# Reshaping a nanobody interface against TsaE

The starting design is a 113-residue nanobody modelled against TsaE, a tRNA threonylcarbamoyladenosine biosynthesis protein from an unclassified Candidatus Dependentiae bacterium. All structures and effects here are computed predictions, and none has been checked by experiment.

Target sequence: MIANKPIIYSLQELKNVVDSIHAQLQTCNVFTFTGPLGVGKTTLIRALLKKCGIEQSITSPTFTYVNIYKDNQGNTFHHFDLYRLNSLHDFVAAGFDEYLYLPNSWSFIEWPEIIMPILTHAVCHIVLDYDDSRRSLTMQIIK

Starting nanobody: QVQLQESGGGLVQPGGSLRLSCAASGTGAILLNLGWYRQAPGKERELVASIITNILPIYAESVEGRFTISRDNVKNTLYLQMNSLKPEDTAMYYCRDIRDDSWGQGTQVTVSS

Co-folded model of the target and the binder:
Amino acid sequence: MIANKPIIYSLQELKNVVDSIHAQLQTCNVFTFTGPLGVGKTTLIRALLKKCGIEQSITSPTFTYVNIYKDNQGNTFHHFDLYRLNSLHDFVAAGFDEYLYLPNSWSFIEWPEIIMPILTHAVCHIVLDYDDSRRSLTMQIIK
Amino acid sequence: QVQLQESGGGLVQPGGSLRLSCAASGTGAILLNLGWYRQAPGKERELVASIITNILPIYAESVEGRFTISRDNVKNTLYLQMNSLKPEDTAMYYCRDIRDDSWGQGTQVTVSS
């Protein structure tokens, strides 16, 4: 497990953070986003999806658990919000575990805590918190 | 709502050790994302360490290598082992349930010669 030094940023500095995360798509297929409610996880994922070339309207999947986006090159991006998920069993029973490592696919997961035990490789854990009026972001990579 | 109660603070000389405990109550479920924060006089609260389940510990750069976060899911208790304490570690230490933004009342740690 590799821990990176925290990045401190404001909403005006979002591009640099997005670029740093996007660079990890070469080595990771699952990106988790943890942190308190309102810290900006969804905003960051929307910006990341736009960086990946997604032109579709991007909405929060809080009530659907997952929204799926495809670019024009055959890549698939899954945006999960697992806040309402009650168990790992329910995640597996819904077949969501099968999405995580499909070819040419990447997953961005809000509230990943309950499924953490099955996230064992090619994972970038992104931990957000407040830092005064700004945000802190830490990346930890599990190859 | 989760209720959090810190203990284990105190006065210690530089180089000493303390172990903080945070007892969680008010739910039957395992708390998923827990952290220790600290606030020195005149400063903002800052993250010291957090842990997601028992899997992903995160440490502030200033404490890495000296502090260890851990949890006991049976007792619903979060721990912070603090070794090689420095005067800069003097602060009120708070336990937090990060997902639900619940805070304990804090325990004072004072490191002075």
């Amino acid at each position: 497990m590799i821990a990176n030094k925290p990045i401190i940023y404001s909403l005006q500095e979002l591009k640099n953070v997005v670029d740093s995360i996007h660079a990890q798509l070469q080595t990771c297929n699952v990106f988790t986003f943890t942190g308190p409610l309102g810290v900006g996880k969804t905003t960051l994922i929307r910006a990341l999806l736009k960086k990946c070339g997604i032109e579709q309207s991007i909405t929060s999947p809080t009530f659907t658990y997952v929204n799926i986006y495809k670019d024009n090159q055959g890549n698939t991006f899954h945006h999960f919000d697992l806040y309402r998920l009650n168990s790992l069993h329910d995640f597996v029973a819904a077949g969501f575990d099968e999405y995580l490592y499909l070819p040419n696919s990447w997953s961005f997961i809000e509230w990943p805590e309950i499924i953490m035990p099955i996230l064992t490789h090619a994972v970038c854990h992104i931990v957000l918190d407040y830092d005064d009026s700004r945000r802190s972001l830490t990346m930890q990579i599990i190859k | 709502q989760v209720q959090l109660q810190e203990s284990g603070g105190g006065l210690v000389q530089p180089g000493g050790s303390l172990r903080l405990s945070c007892a969680a109550s008010g739910t039957g479920a395992i708390l998923l994302n827990l952290g220790w924060y600290r606030q020195a006089p005149g400063k903002e609260r800052e993250l010291v360490a957090s842990i997601i389940t028992n899997i992903l510990p995160i440490y502030a750069e200033s404490v890495e290598g000296r502090f260890t976060i851990s949890r006991d899911n049976v007792k619903n208790t979060l721990y912070l082992q603090m070794n090689s304490l420095k005067p800069e570690d003097t602060a009120m230490y708070y336990c937090r349930d990060i997902r639900d933004d619940s805070w304990g009342q804090g325990t004072q740690v004072t490191v002075s010669s």

Numbering runs sequentially along each chain, without an antibody scheme. The nanobody's CDR1 meets target E113, while CDR2 spreads over helical residues M116 and P117 and neighbouring strands. In CDR3, R96 forms a salt bridge with target D129, and R99 rests against target Y83 and W111.

Every replacement is in the nanobody. Each candidate is compared with the parent sequence, meaning the best design up to that point.

## I52F, P57S, R96V and R99N

Predicted binding is reduced, and the candidate has no reliable pose. In the parent sequence, I52 packs against target T34, E113 and M116, and P57 makes a backbone hydrogen bond to target Q140. These change together with both CDR3 arginines, so no single replacement can be blamed.

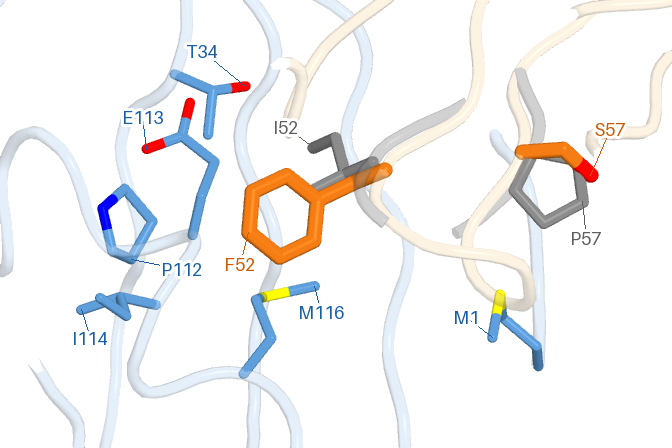
I52F and P57S overlaid on the parent pose near target T34, E113 and M116, with old side chains gray, new ones orange and target residues blue. Only one of the repeated predictions is pictured each time, with dashes for its possible hydrogen bonds; some don't hold up in repeat predictions, and the text doesn't count them.

## L56V and R96L

Computed binding goes down, again without a dependable pose. Valine shortens a side chain that touches target M1, M116, H125 and Q140, and leucine cannot pair with the negative charge of target D129. Either loss could matter.

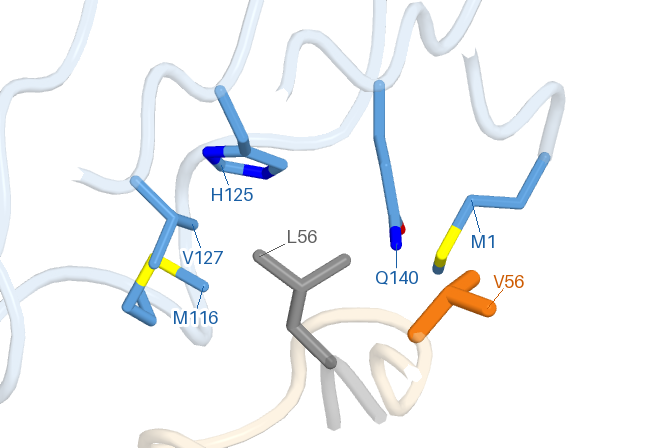
L56V overlaid on the parent pose beside target M1, M116, H125 and Q140.

## N33Y and R96W

This pair is predicted to weaken binding and leaves the placement uncertain. Bulky rings replace both the asparagine that hydrogen-bonds to target E113 and the arginine paired with target D129. Crowding and the lost charge are both plausible causes.

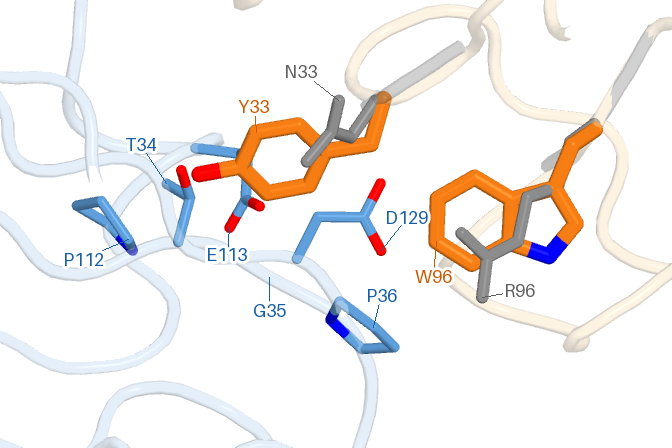
N33Y and R96W overlaid on the parent pose near target P36, E113 and D129.

## N33A

Computed binding goes up sharply, and this becomes the parent sequence. Alanine gives up the hydrogen bond to target E113 and only grazes that residue.

Around it, nanobody L32 gains contact with target I114, I52 trades target M116 for V127, and N54 picks up M116. Nanobody R99 now forms a salt bridge with E113, although L56 leaves target H125 and P57 loses its bond to Q140. The smaller side chain probably lets the loops settle more favorably, which shows that a hydrogen bond is not always worth keeping.

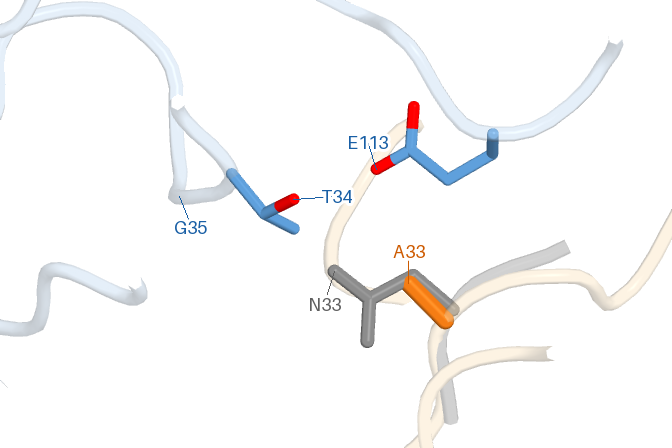
N33A beside target T34, G35 and E113.

## A33N, T53N, P57L and R99Y

The candidate scores far below the parent sequence and cannot be placed with confidence. Nanobody T53 and P57 make only glancing contacts beforehand, so the likelier causes are undoing the alanine and removing R99's salt bridge to target E113.

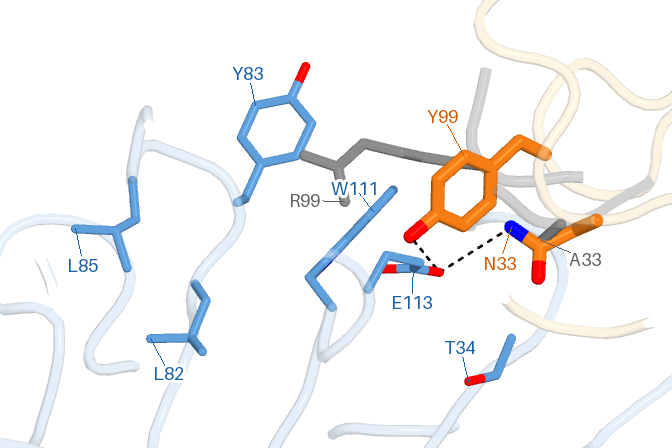
R99Y and A33N near target T34, Y83, W111 and E113.

## I55V and I58L

Predicted binding is greatly reduced, with no convincing pose. In the parent sequence, I55 packs on target M116, H125 and Q140, and I58 on V127 and T138. Both replacements stay hydrophobic, which suggests that shape matters in this arrangement.

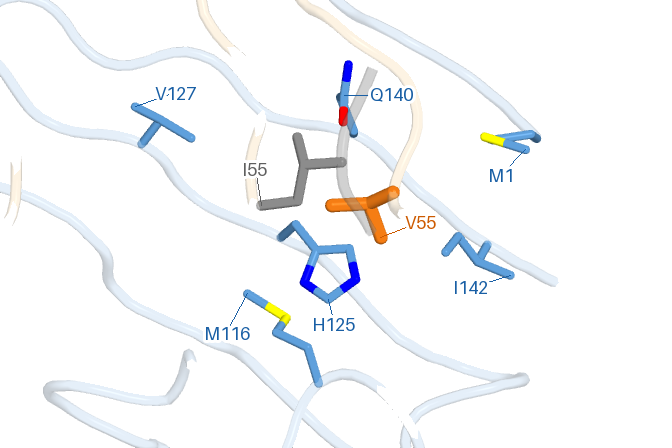
I55V among target M116, H125 and Q140.

## L32K, I52D and L56I

Computed binding drops steeply, and no trustworthy pose emerges. Nanobody L32 lies against target E113 and I114, I52 against T34 and V127, and L56 against M1. Burying charges at the first two sites is probably costly, though the altered branching at 56 may contribute.

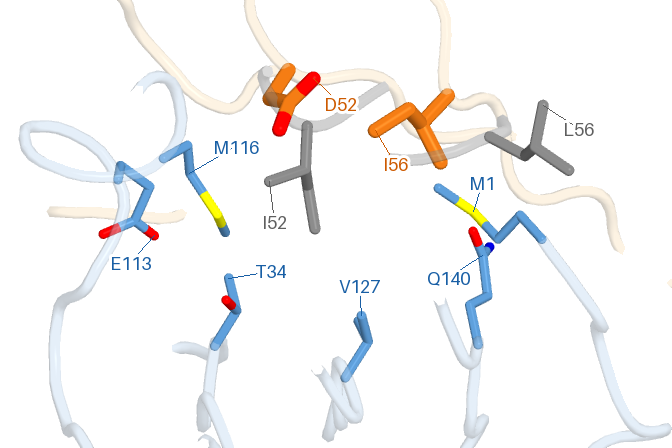
I52D and L56I overlaid on the parent pose near target M1, T34, V127 and Q140.

## I58L

Alone, this replacement is predicted to weaken binding greatly and leaves the pose unresolved. It is therefore enough to account for the earlier result with I55V. Leucine branches farther from the backbone than isoleucine and may fit poorly against target V127 and T138 in this pose.

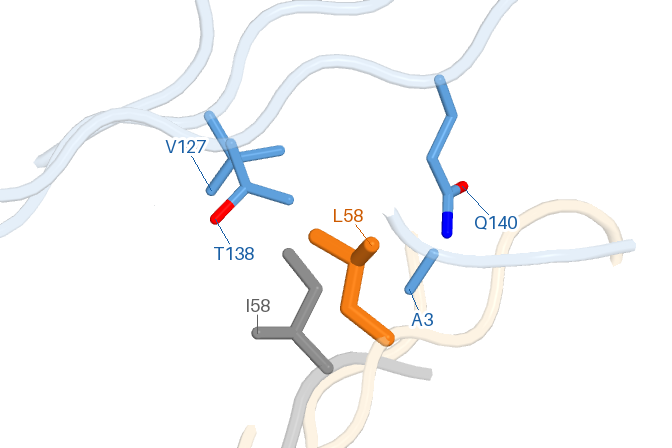
I58L near target A3, V127, T138 and Q140.

## R99L

This candidate scores far below the parent sequence, with no reliable placement. Arginine hydrogen-bonds to the backbone of target Y83, packs on W111 and pairs with E113. Leucine can supply only packing, so the polar interactions appear important.

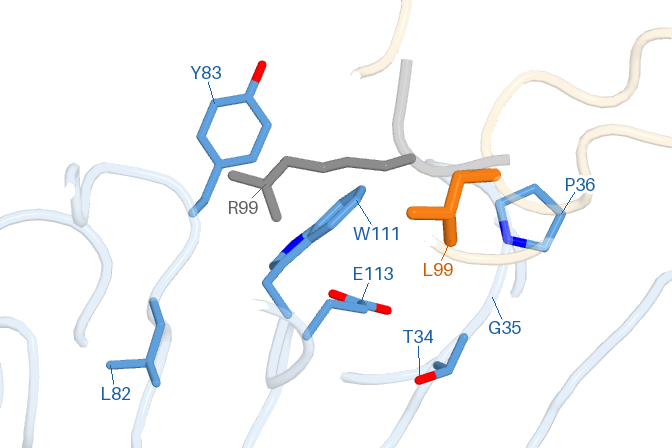
R99L near target Y83, W111 and E113.

## L34M, T53G and D100E

Predicted binding is improved, and all three replacements carry forward. Nanobody positions 34 and 100 have no steady target contact before or after, and 53 still just brushes target M116. Nanobody L32 and N54 even lose their packing on target I114 and M116, respectively. The contacts do not explain the gain.

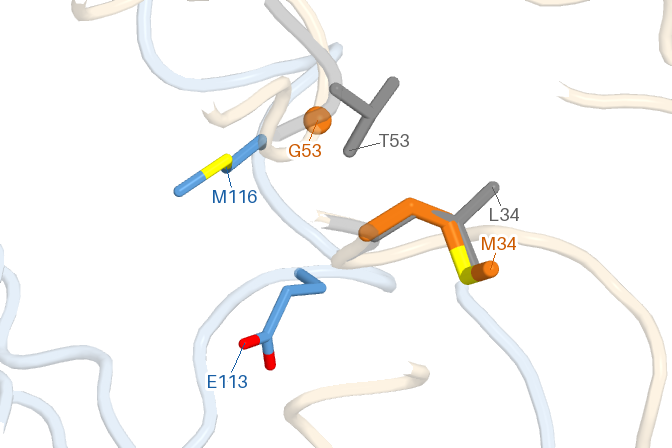
T53G and L34M, with target E113 and M116.

## I55V and P57I

Computed binding goes up substantially, giving a new parent sequence with a shifted pose. V55 packs on target M116 and P117, where isoleucine touched M116, H125 and Q140. I57 makes a backbone-to-backbone hydrogen bond with target M1, where proline had no steady contact. Proline lacks a backbone NH, so replacing it may enable this pairing, although neither replacement is tested alone.

Nanobody I52 and L56 regain target M116, and L32 regains I114. In exchange, L56 leaves target M1, framework Y37 loses its hydrogen bond to target D129, and framework E44 moves away from the like charge of target D132.

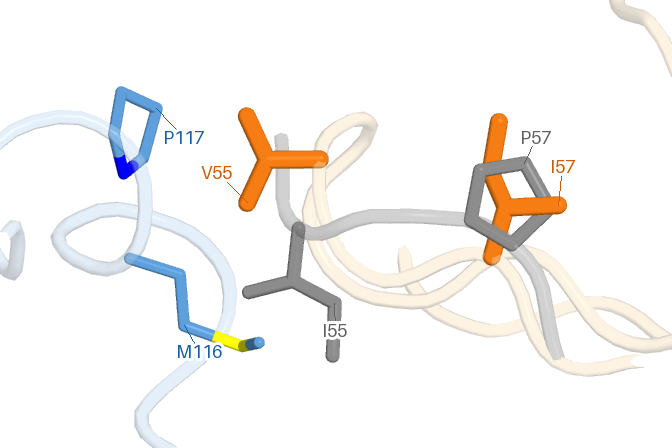
I55V and P57I by target M116 and P117, with the old nanobody overlaid on the new pose.

## I30P, I58L, E100W and D101N

This set is predicted to strengthen binding and becomes the parent sequence. W100 packs on target L37, Y83 and W111, a hydrophobic and aromatic patch with which glutamate made no steady contact. That is an appealing explanation, but it is not isolated. Nanobody position 30 stays off the interface, while 101 goes from packing on target P36 to skimming P36 and Y130.

L58 keeps isoleucine's contacts with target A3 and Q140 and adds M1. The shifted pose has given this position different neighbours, which may be why leucine is now tolerated.

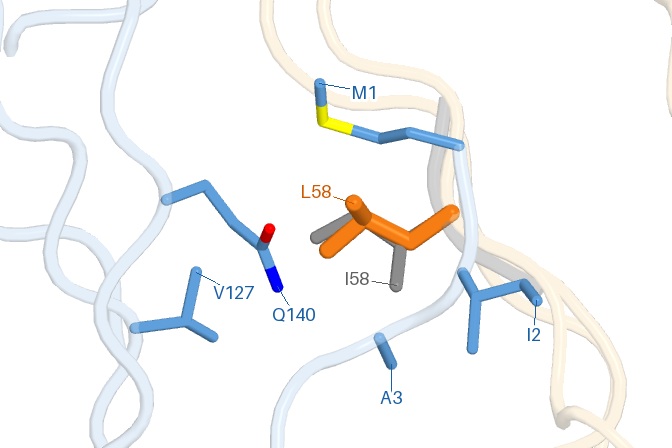
I58L beside target M1, A3 and Q140.

## V55I, L56F, I57L and Y59K

Predicted binding is much reduced. Nanobody position 55 loses target P117, 56 loses M116, and L58 loses A3. The backbone hydrogen bonds from 57 to target M1 and from 59 to M1 and A3 also disappear. Side chains can evidently influence backbone pairing, perhaps by changing how CDR2 sits.

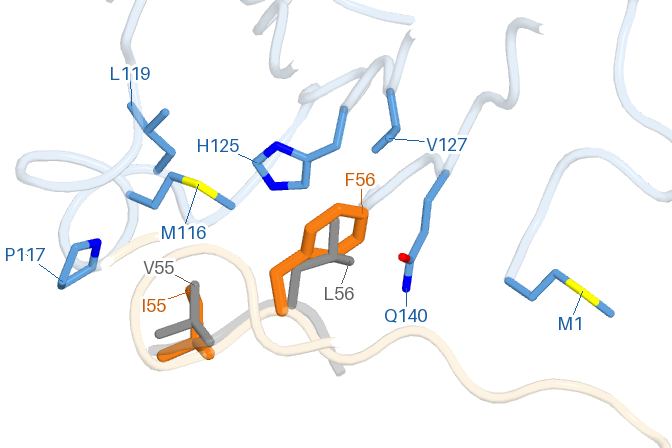
L56F and V55I near target M116, P117, H125 and Q140.

## R96Y

Computed binding goes down sharply, and the model finds no dependable pose. Neutral tyrosine cannot maintain the salt bridge to target D129. This single replacement supports the idea that the charge also mattered in the earlier candidates lacking R96.

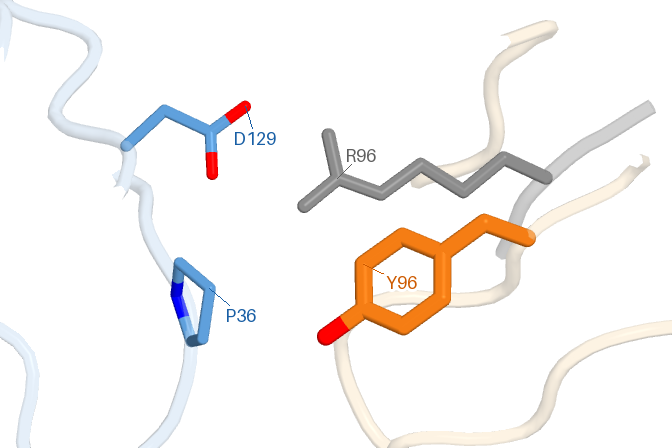
R96Y beside target P36 and D129.

## G53I and Y59R

The pair scores far below the parent sequence. I53 packs on target E113 and P117, which glycine only skims, but R59 loses the backbone bonds to target M1 and A3, and I57 loses its bond to M1. Nanobody L32 and I52 also leave target I114 and V127, respectively.

New contacts from nanobody Y37, L58 and I98 to target D129, V127 and G35, respectively, apparently do not compensate. Both candidates that replace Y59 lose the N-terminal pairing, though neither changes it alone.

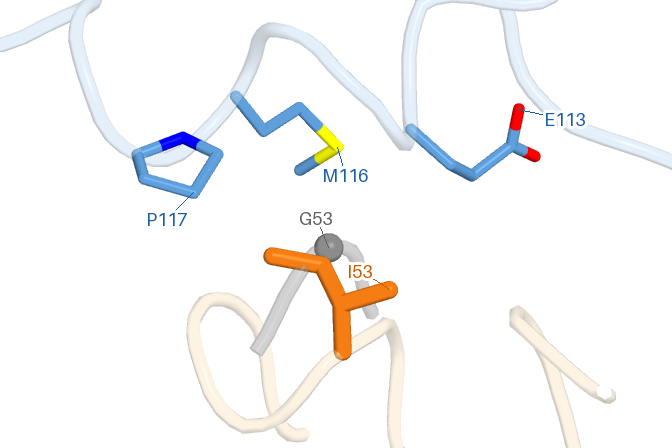
G53I against target E113, M116 and P117.

## What this target favors

The best design is the candidate that introduces I30P, I58L, E100W and D101N. It also carries N33A, L34M, T53G, I55V and P57I. Its modelled interface is confident, and its predicted binding is far better than that of the start.

Final nanobody: QVQLQESGGGLVQPGGSLRLSCAASGTGAPLLAMGWYRQAPGKERELVASIIGNVLILYAESVEGRFTISRDNVKNTLYLQMNSLKPEDTAMYYCRDIRWNSWGQGTQVTVSS

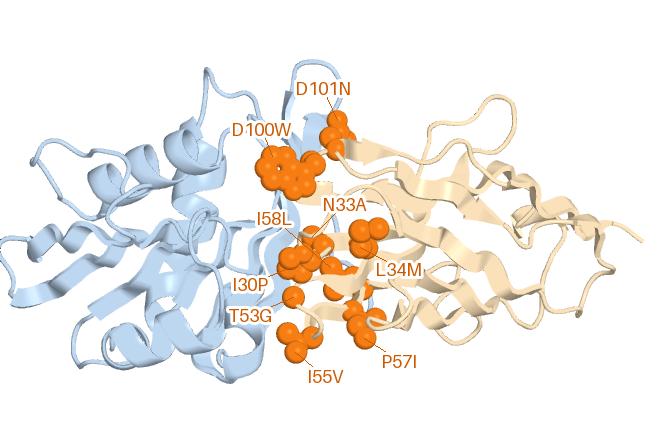
The final complex, with the target pale blue, the nanobody pale orange and side chains that differ from the start as orange spheres.

The predictions favor arginine at nanobody positions 96 and 99, paired with target D129 and E113, and a small alanine at 33. Aliphatic side chains at 32, 52, 55 and 56 cover the surface around target I114, M116, P117 and V127. Nanobody I57 and Y59 pair with the target's N-terminal backbone, with L58 packing alongside. Tryptophan at 100 appears to suit target L37, Y83 and W111.

The models argue against removing either arginine and, less directly, against charges at 32, 52 or 59 and extra bulk at 33, 53 or 56. Even an isoleucine-to-leucine replacement at 58 needs to be judged in the pose where it will sit.